The target is UPF0235 protein Desac_0267, from bacteria: MEWLLPTRTGYFLRIHVVPGAASNQIMGPHGDRLKIRIAAAPEKGAANKELLNYLAKCLGLPKNRLHLKSGAQDRVKVVEVVGLAPEVQERLQALWPSVSS

The starting design is an 83-residue minibinder: SSRAARYLDAVTRKLAAAIEKYGDMPGKKAEEREIIFSLLKEELAIIREQLKSGSISDADALAELDFLNNMLNIQIREAKAEQ

A model of the two together, with the target as the first chain:
Amino acid sequence: MEWLLPTRTGYFLRIHVVPGAASNQIMGPHGDRLKIRIAAAPEKGAANKELLNYLAKCLGLPKNRLHLKSGAQDRVKVVEVVGLAPEVQERLQALWPSVSS
Amino acid sequence: SSRAARYLDAVTRKLAAAIEKYGDMPGKKAEEREIIFSLLKEELAIIREQLKSGSISDADALAELDFLNNMLNIQIREAKAEQ
Repeated sequence: MEWLLPTRTGYFLRIHVVPGAASNQIMGPHGDRLKIRIAAAPEKGAANKELLNYLAKCLGLPKNRLHLKSGAQDRVKVVEVVGLAPEVQERLQALWPSVSS
Repeated sequence: SSRAARYLDAVTRKLAAAIEKYGDMPGKKAEEREIIFSLLKEELAIIREQLKSGSISDADALAELDFLNNMLNIQIREAKAEQ
């Protein structure tokens, strides 16, 4: 799963964001990225904030464990998830379960 | 040298070549590419030290190198698409 990249301190999520959606929804792999629809206006600050809020909720983590590492002005983004706890890895993989796992 | 050490050397050379060719290339994905190239460089250095000390098995090192090589291939492919 190319959208999930472990690091020394946590994980990177490689994401393709679709703003202006009716609801927040993980749509699954799109190429090498996880496609996520975000219920926020296309303005980059609004979609970025909603993306981080949505992912924190999905992972059951405080917002301060998630950081936008790249793509603040682009739909192609990298989000850092801080911490290597095994339950976090399981929750990350459960965002879109792979049939090959 | 072991199979893992030879693979490590190959991926390390491939990363160095990719940094040379794409490291300063502008584009929408340049920020991500810089971050991932830096991560890959750091992770390859760690595997090298672990192989030298014997703190990683060949099998585990090969699995990690396969993953890192795949990430490098993705970055190279995306960089070529932006040229």

The target site combines nonpolar strand residues, including Leu5, Pro6, Phe12, Val76 and Val78, with the charged Glu2, Arg8, Arg14, Asp32, Arg33 and Lys69. All structures and binding outcomes here are computational estimates, and none has been measured.

## Position 43

Binder residue 43 lies in helix 2, with unknown contacts because the starting design cannot be placed reliably. Judge the glutamate 43 to glutamine variant: does predicted binding drop?

Prediction: No, it climbs, making this the running best. Gln43 grazes target Pro6, Thr7 and Arg8, contacts too light to explain the gain.

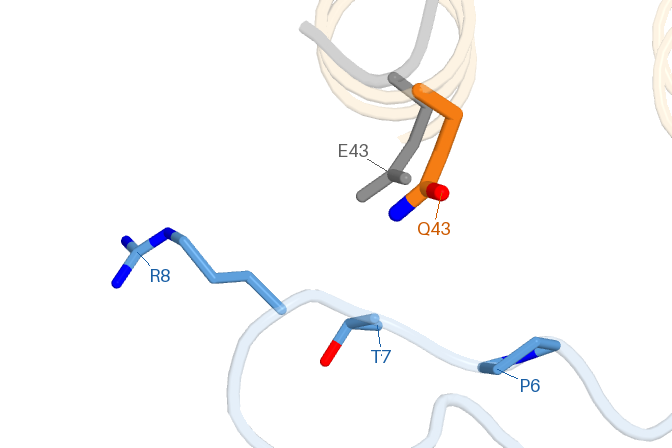
Glutamate 43 to glutamine, with the old side chain gray, the new one orange, and target Pro6, Thr7 and Arg8 blue. Each close-up shows one of several predicted models, with close polar atoms joined by dashes; some don't hold up in repeat predictions, and the text doesn't count them.

## Position 29

In helix 2, binder Lys29 rests on target Val76, near the target's similarly charged Arg33. Would lysine 29 to arginine help or hurt the modelled interaction?

Prediction: Help, and the swap is kept. Arg29 has the same neighbours and charge, so the contacts leave the improvement unexplained.

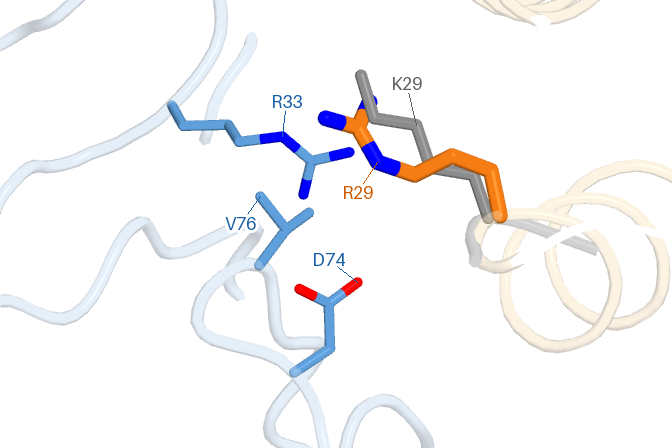
Lysine 29 to arginine, beside target Arg33, Asp74 and Val76.

## Position 28

Lys28, in a binder loop, brushes target Asp74. Is lysine 28 to arginine expected to make a better or a worse binder?

Prediction: Neither; it stays comparable, and Lys28 remains. Arg28 forms a salt bridge with target Asp74, perhaps too peripheral to matter.

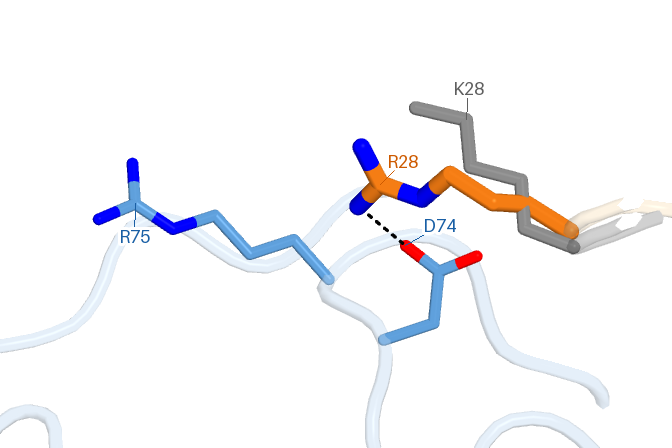
Lysine 28 to arginine, near target Asp74 and Arg75.

## Position 42

Binder Glu42, in helix 2, lies against target Arg8 and forms a salt bridge with it. For predicted binding, is glutamate 42 to leucine an upgrade or a downgrade?

Prediction: A steep downgrade, so Glu42 stays. Leu42 still touches target Arg8 but cannot pair with its charge. That loss probably outweighs a new hydrogen bond from binder Gln43 to the backbone of target Pro6.

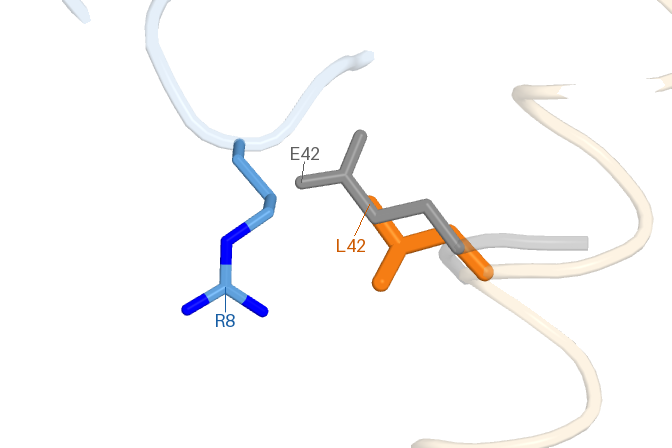
Glutamate 42 to leucine, beside target Arg8.

## Position 74

In helix 3, binder Ile74 leans on target Glu2 and Asp32. What would you expect isoleucine 74 to arginine to do to binding strength?

Prediction: Probably weaken it greatly, so Ile74 stays. The variant has no dependable placement on the target. Despite its acidic neighbours, this position seems to need compact nonpolar packing more than a positive charge.

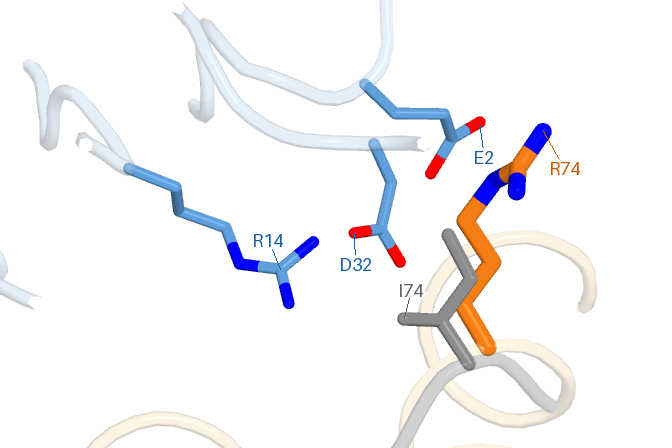
Isoleucine 74 to arginine, with target Glu2, Arg14 and Asp32.

## Position 70

Binder Asn70, in helix 3, only just reaches target Glu2. Judge the asparagine 70 to arginine variant: does computed binding drop?

Prediction: No, it climbs, and the swap joins the running best. The longer, positive Arg70 forms a salt bridge with target Glu2, the likely source of the gain, even as binder Glu42 loses its bridge to target Arg8.

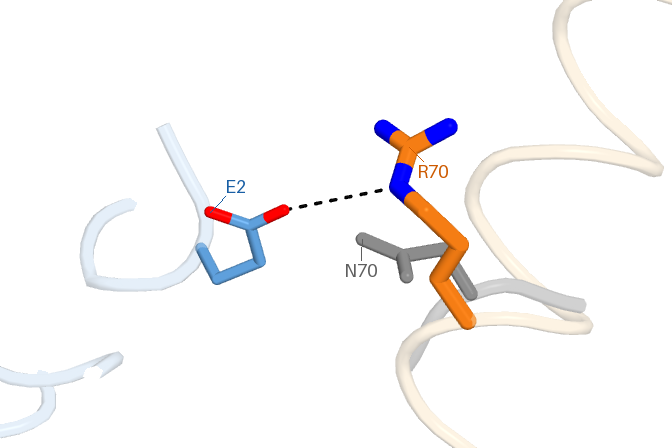
Asparagine 70 to arginine, beside target Glu2.

## Positions 29, 32 and 74

Binder Arg29 pairs with target Asp74 and touches target Val76, near target Arg33. Binder Glu32, in helix 2, bridges target Arg14 and Arg33 and rests on target Val78, while binder Ile74 meets target Glu2 and Asp32. Would arginine 29 to valine, glutamate 32 to glutamine and isoleucine 74 to histidine together help or hurt predicted binding?

Prediction: Hurt, badly, and none is kept. The binder can no longer be positioned with confidence. Lost charge pairs and disturbed packing are plausible causes, but no single swap can be blamed.

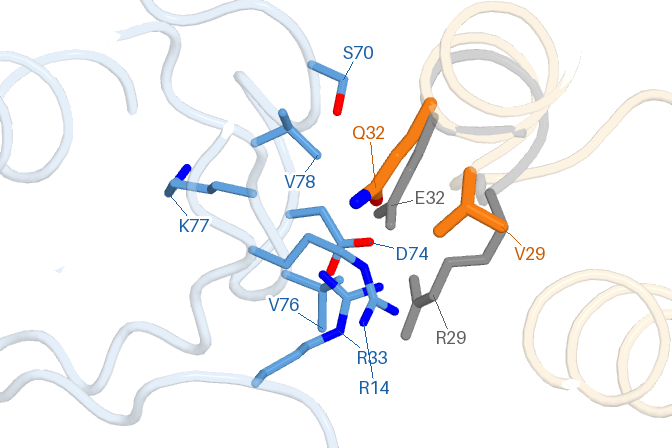
Glutamate 32 to glutamine and arginine 29 to valine, overlaid on the earlier pose near target Arg14, Arg33, Asp74, Val76 and Val78.

## Position 39

In helix 2, binder Leu39 contacts target Leu5, Thr7 and Phe12. Is leucine 39 to alanine expected to yield a better or a worse binder?

Prediction: A better binder, and the new running best. Ala39 touches only target Phe12, but binder Ile35, Ile36 and Gln43 gain packing against target Val78, Leu5 and Pro6, respectively. The smaller side chain may let the helix settle closer.

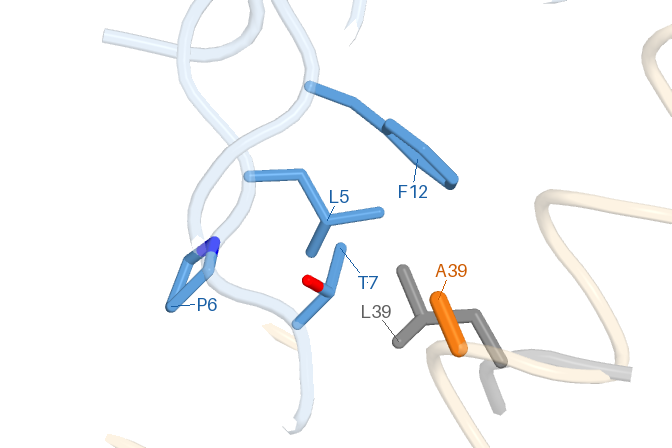
Leucine 39 to alanine, with target Leu5, Pro6, Thr7 and Phe12.

## Position 74 again

Binder Ile74 still sits against target Glu2 and Asp32. For modelled binding, is isoleucine 74 to tryptophan an upgrade or a downgrade?

Prediction: A large downgrade, and it is dropped. Trp74 touches only target Asp32, which loses its salt bridge with binder Arg77. The bulky ring probably disrupts the fit of helix 3.

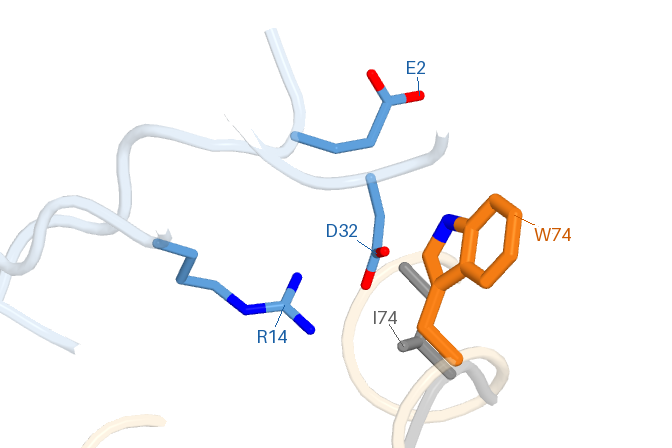
Isoleucine 74 to tryptophan, near target Glu2, Arg14 and Asp32.

## Positions 35, 42 and 67

Binder Ile35, in helix 2, contacts target Phe12, Lys69 and Val78. Binder Glu42 touches target Arg8 and hydrogen-bonds to its backbone, and binder Phe67, in helix 3, rests on target Leu5. What would you expect isoleucine 35 to leucine, glutamate 42 to aspartate and phenylalanine 67 to histidine to do to binding?

Prediction: Probably strengthen it, and all three carry forward. Leu35 keeps target Phe12 and Lys69, Asp42 makes a salt bridge with target Arg8, and His67 hydrogen-bonds to the backbone of target Leu4. These polar links may outweigh binder Glu31's lost hydrogen bond to the backbone of target Gly71, though the swaps' effects cannot be separated.

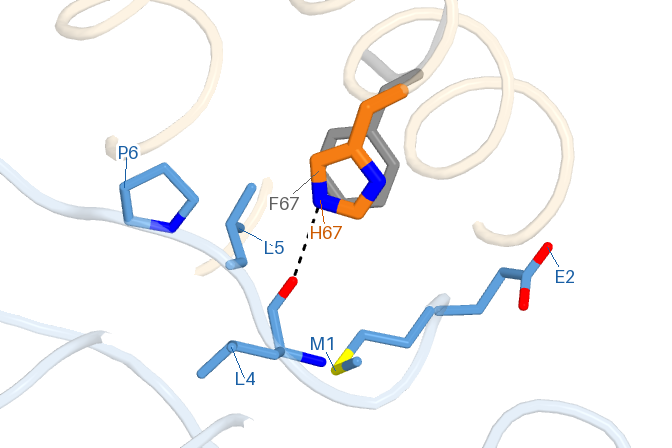
Phenylalanine 67 to histidine, with target Met1, Glu2, Leu4, Leu5 and Pro6.

## Position 43 again

Binder Gln43 now lies against target Pro6 and Thr7, hydrogen-bonding to the latter's backbone. Judge the glutamine 43 to tyrosine variant: does predicted binding drop?

Prediction: Yes, it drops, so Gln43 stays. Tyr43 keeps the packing but loses the hydrogen bond. New contacts from binder Ala39 and Ile46 to target Thr7 and Arg8 apparently fail to compensate.

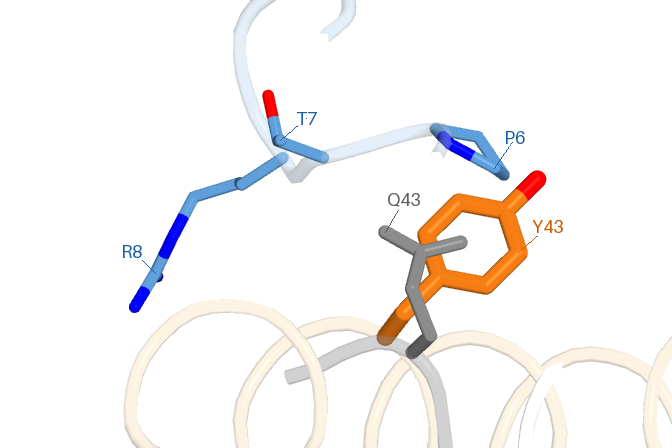
Glutamine 43 to tyrosine, beside target Pro6, Thr7 and Arg8.

## Position 32

Binder Glu32 forms salt bridges with target Arg14 and Arg33 and touches target Val78. Would glutamate 32 to arginine help or hurt the computed interaction?

Prediction: Hurt, severely, so Glu32 remains. No reliable bound arrangement emerges, probably because reversing the charge turns attraction to both target arginines into repulsion.

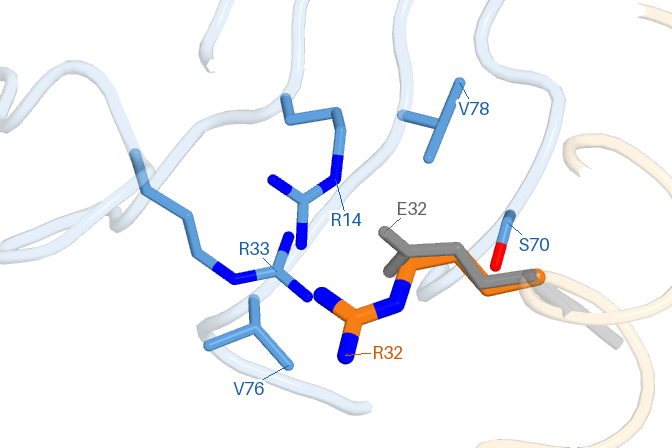
Glutamate 32 to arginine, overlaid on the earlier pose near target Arg14, Arg33 and Val78.

## Positions 35, 42 and 75

Binder Leu35 contacts target Phe12 and Lys69, binder Asp42 pairs with target Arg8, and binder Gln75, in helix 3, skims target Arg14. Are leucine 35 to alanine, aspartate 42 to isoleucine and glutamine 75 to asparagine expected to make a better or a worse binder?

Prediction: A far worse binder, leaving the running best unchanged. Ala35 keeps its neighbours, Ile42 touches target Arg8 without a salt bridge, and Asn75 makes no lasting contact. Binder Gln43 loses target Thr7, and binder Ala39 shifts from target Phe12 to Leu5. Removing the acid may contribute, as with leucine at 42, but this variant does not isolate it.

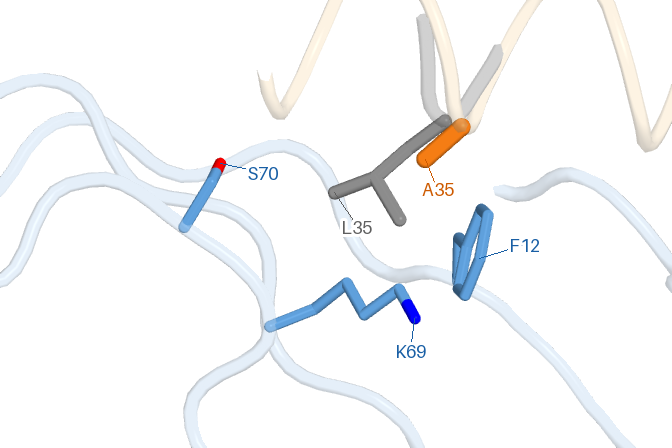
Leucine 35 to alanine, with target Phe12, Lys69 and Ser70.

## Position 29 again

Binder Arg29 now simply lies near the positive target Arg33. For predicted binding, is arginine 29 to methionine an upgrade or a downgrade?

Prediction: Neither; a sideways move, and Arg29 stays. Met29 rests on target Val76, and binder Lys28 gains a salt bridge with target Asp74. The contacts do not explain why this brings no benefit.

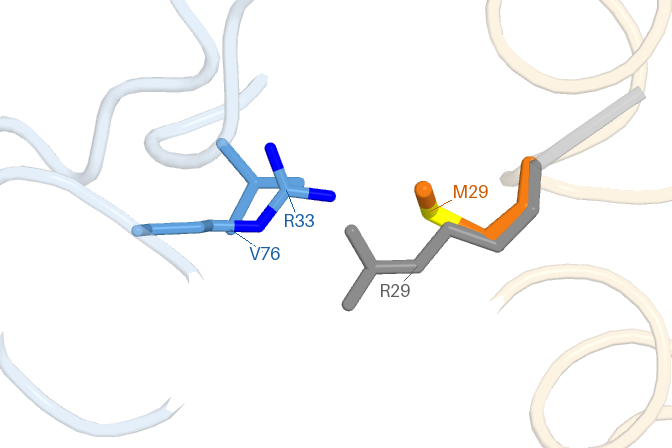
Arginine 29 to methionine, beside target Arg33 and Val76.

## Positions 31, 40 and 74

In helix 2, binder Glu31 rests on target Ser70 and binder Leu40 grazes target Leu5. Binder Ile74 contacts target Glu2 and Asp32. What would you expect glutamate 31 to serine, leucine 40 to isoleucine and isoleucine 74 to histidine to do to binding?

Prediction: Probably weaken it sharply, and none is kept. Ser31 scarcely reaches target Ser70, Ile40 has no stable contact, and His74 loses target Glu2. Binder Gln43 also loses packing against target Thr7, although binder Ile36 and Ala39 gain contacts. The earlier single swaps at 74 make histidine a suspect, without proving it responsible.

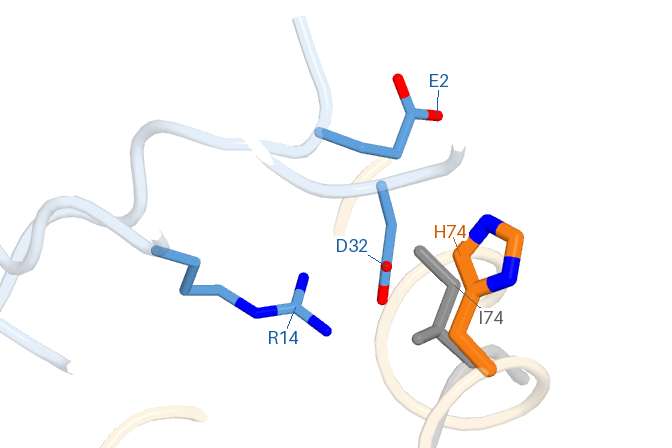
Isoleucine 74 to histidine, near target Glu2, Arg14 and Asp32.

## Position 36

Binder Ile36, in helix 2, touches target Leu5. Judge the isoleucine 36 to tyrosine variant: does modelled binding drop?

Prediction: No, it holds steady, and Ile36 remains. Tyr36 spreads across target Leu5, Phe12, Arg14 and Val78, but binder Gln43 loses its hydrogen bond to the backbone of target Thr7. The effects may cancel.

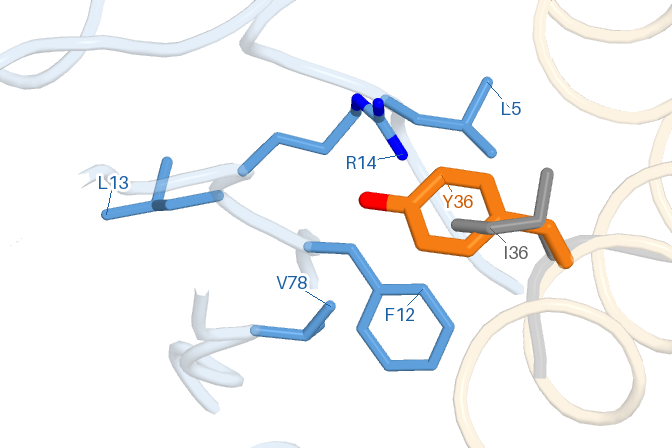
Isoleucine 36 to tyrosine, with target Leu5, Phe12, Leu13, Arg14 and Val78.

## Which design comes out ahead?

The overall best carries Arg29, Leu35, Ala39, Asp42, Gln43, His67 and Arg70: SSRAARYLDAVTRKLAAAIEKYGDMPGKRAEERELIFSALKDQLAIIREQLKSGSISDADALAELDHLNRMLNIQIREAKAEQ

Its interface is confidently modelled, and its predicted binding is far better than the starting design's.

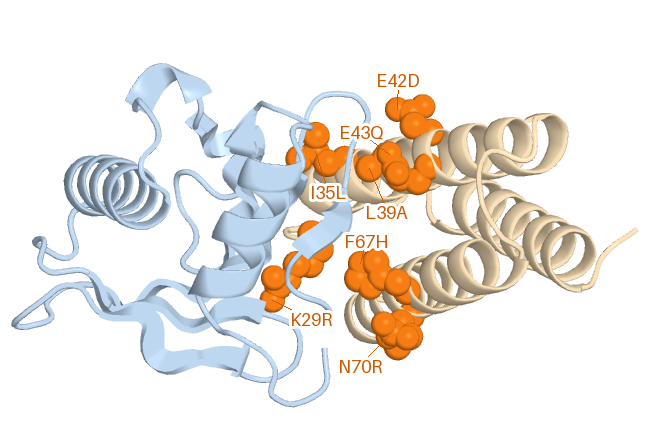
The final complex, with the target pale blue, the binder pale orange, and side chains that differ from the start as orange spheres.

## What does this target want from a binder?

On binder helix 2, the predictions favor acids facing the target's arginines: Glu32 for target Arg14 and Arg33, and Asp42 for target Arg8. Between them, nonpolar residues at 35 and 36 and a small alanine at 39 cover target Leu5 and Phe12. Glutamine at 43 supplies a hydrogen bond to the target backbone.

On helix 3, they favor isoleucine at 74 and an arginine at 70 to meet target Glu2. Binder His67 reaches the target backbone, though it is never tested alone. Binder Met71 adds packing, and binder Arg77 and Glu78 pair with target Asp32 and Arg14, but these three are never varied.

The predictions argue against a positive charge at binder position 32, a nonpolar replacement for the acid at 42, tyrosine at 43, and arginine or a bulky ring at 74. Extra contacts at 28, 29 or 36 need not improve predicted binding, so each swap is best judged by its effect on the whole interface.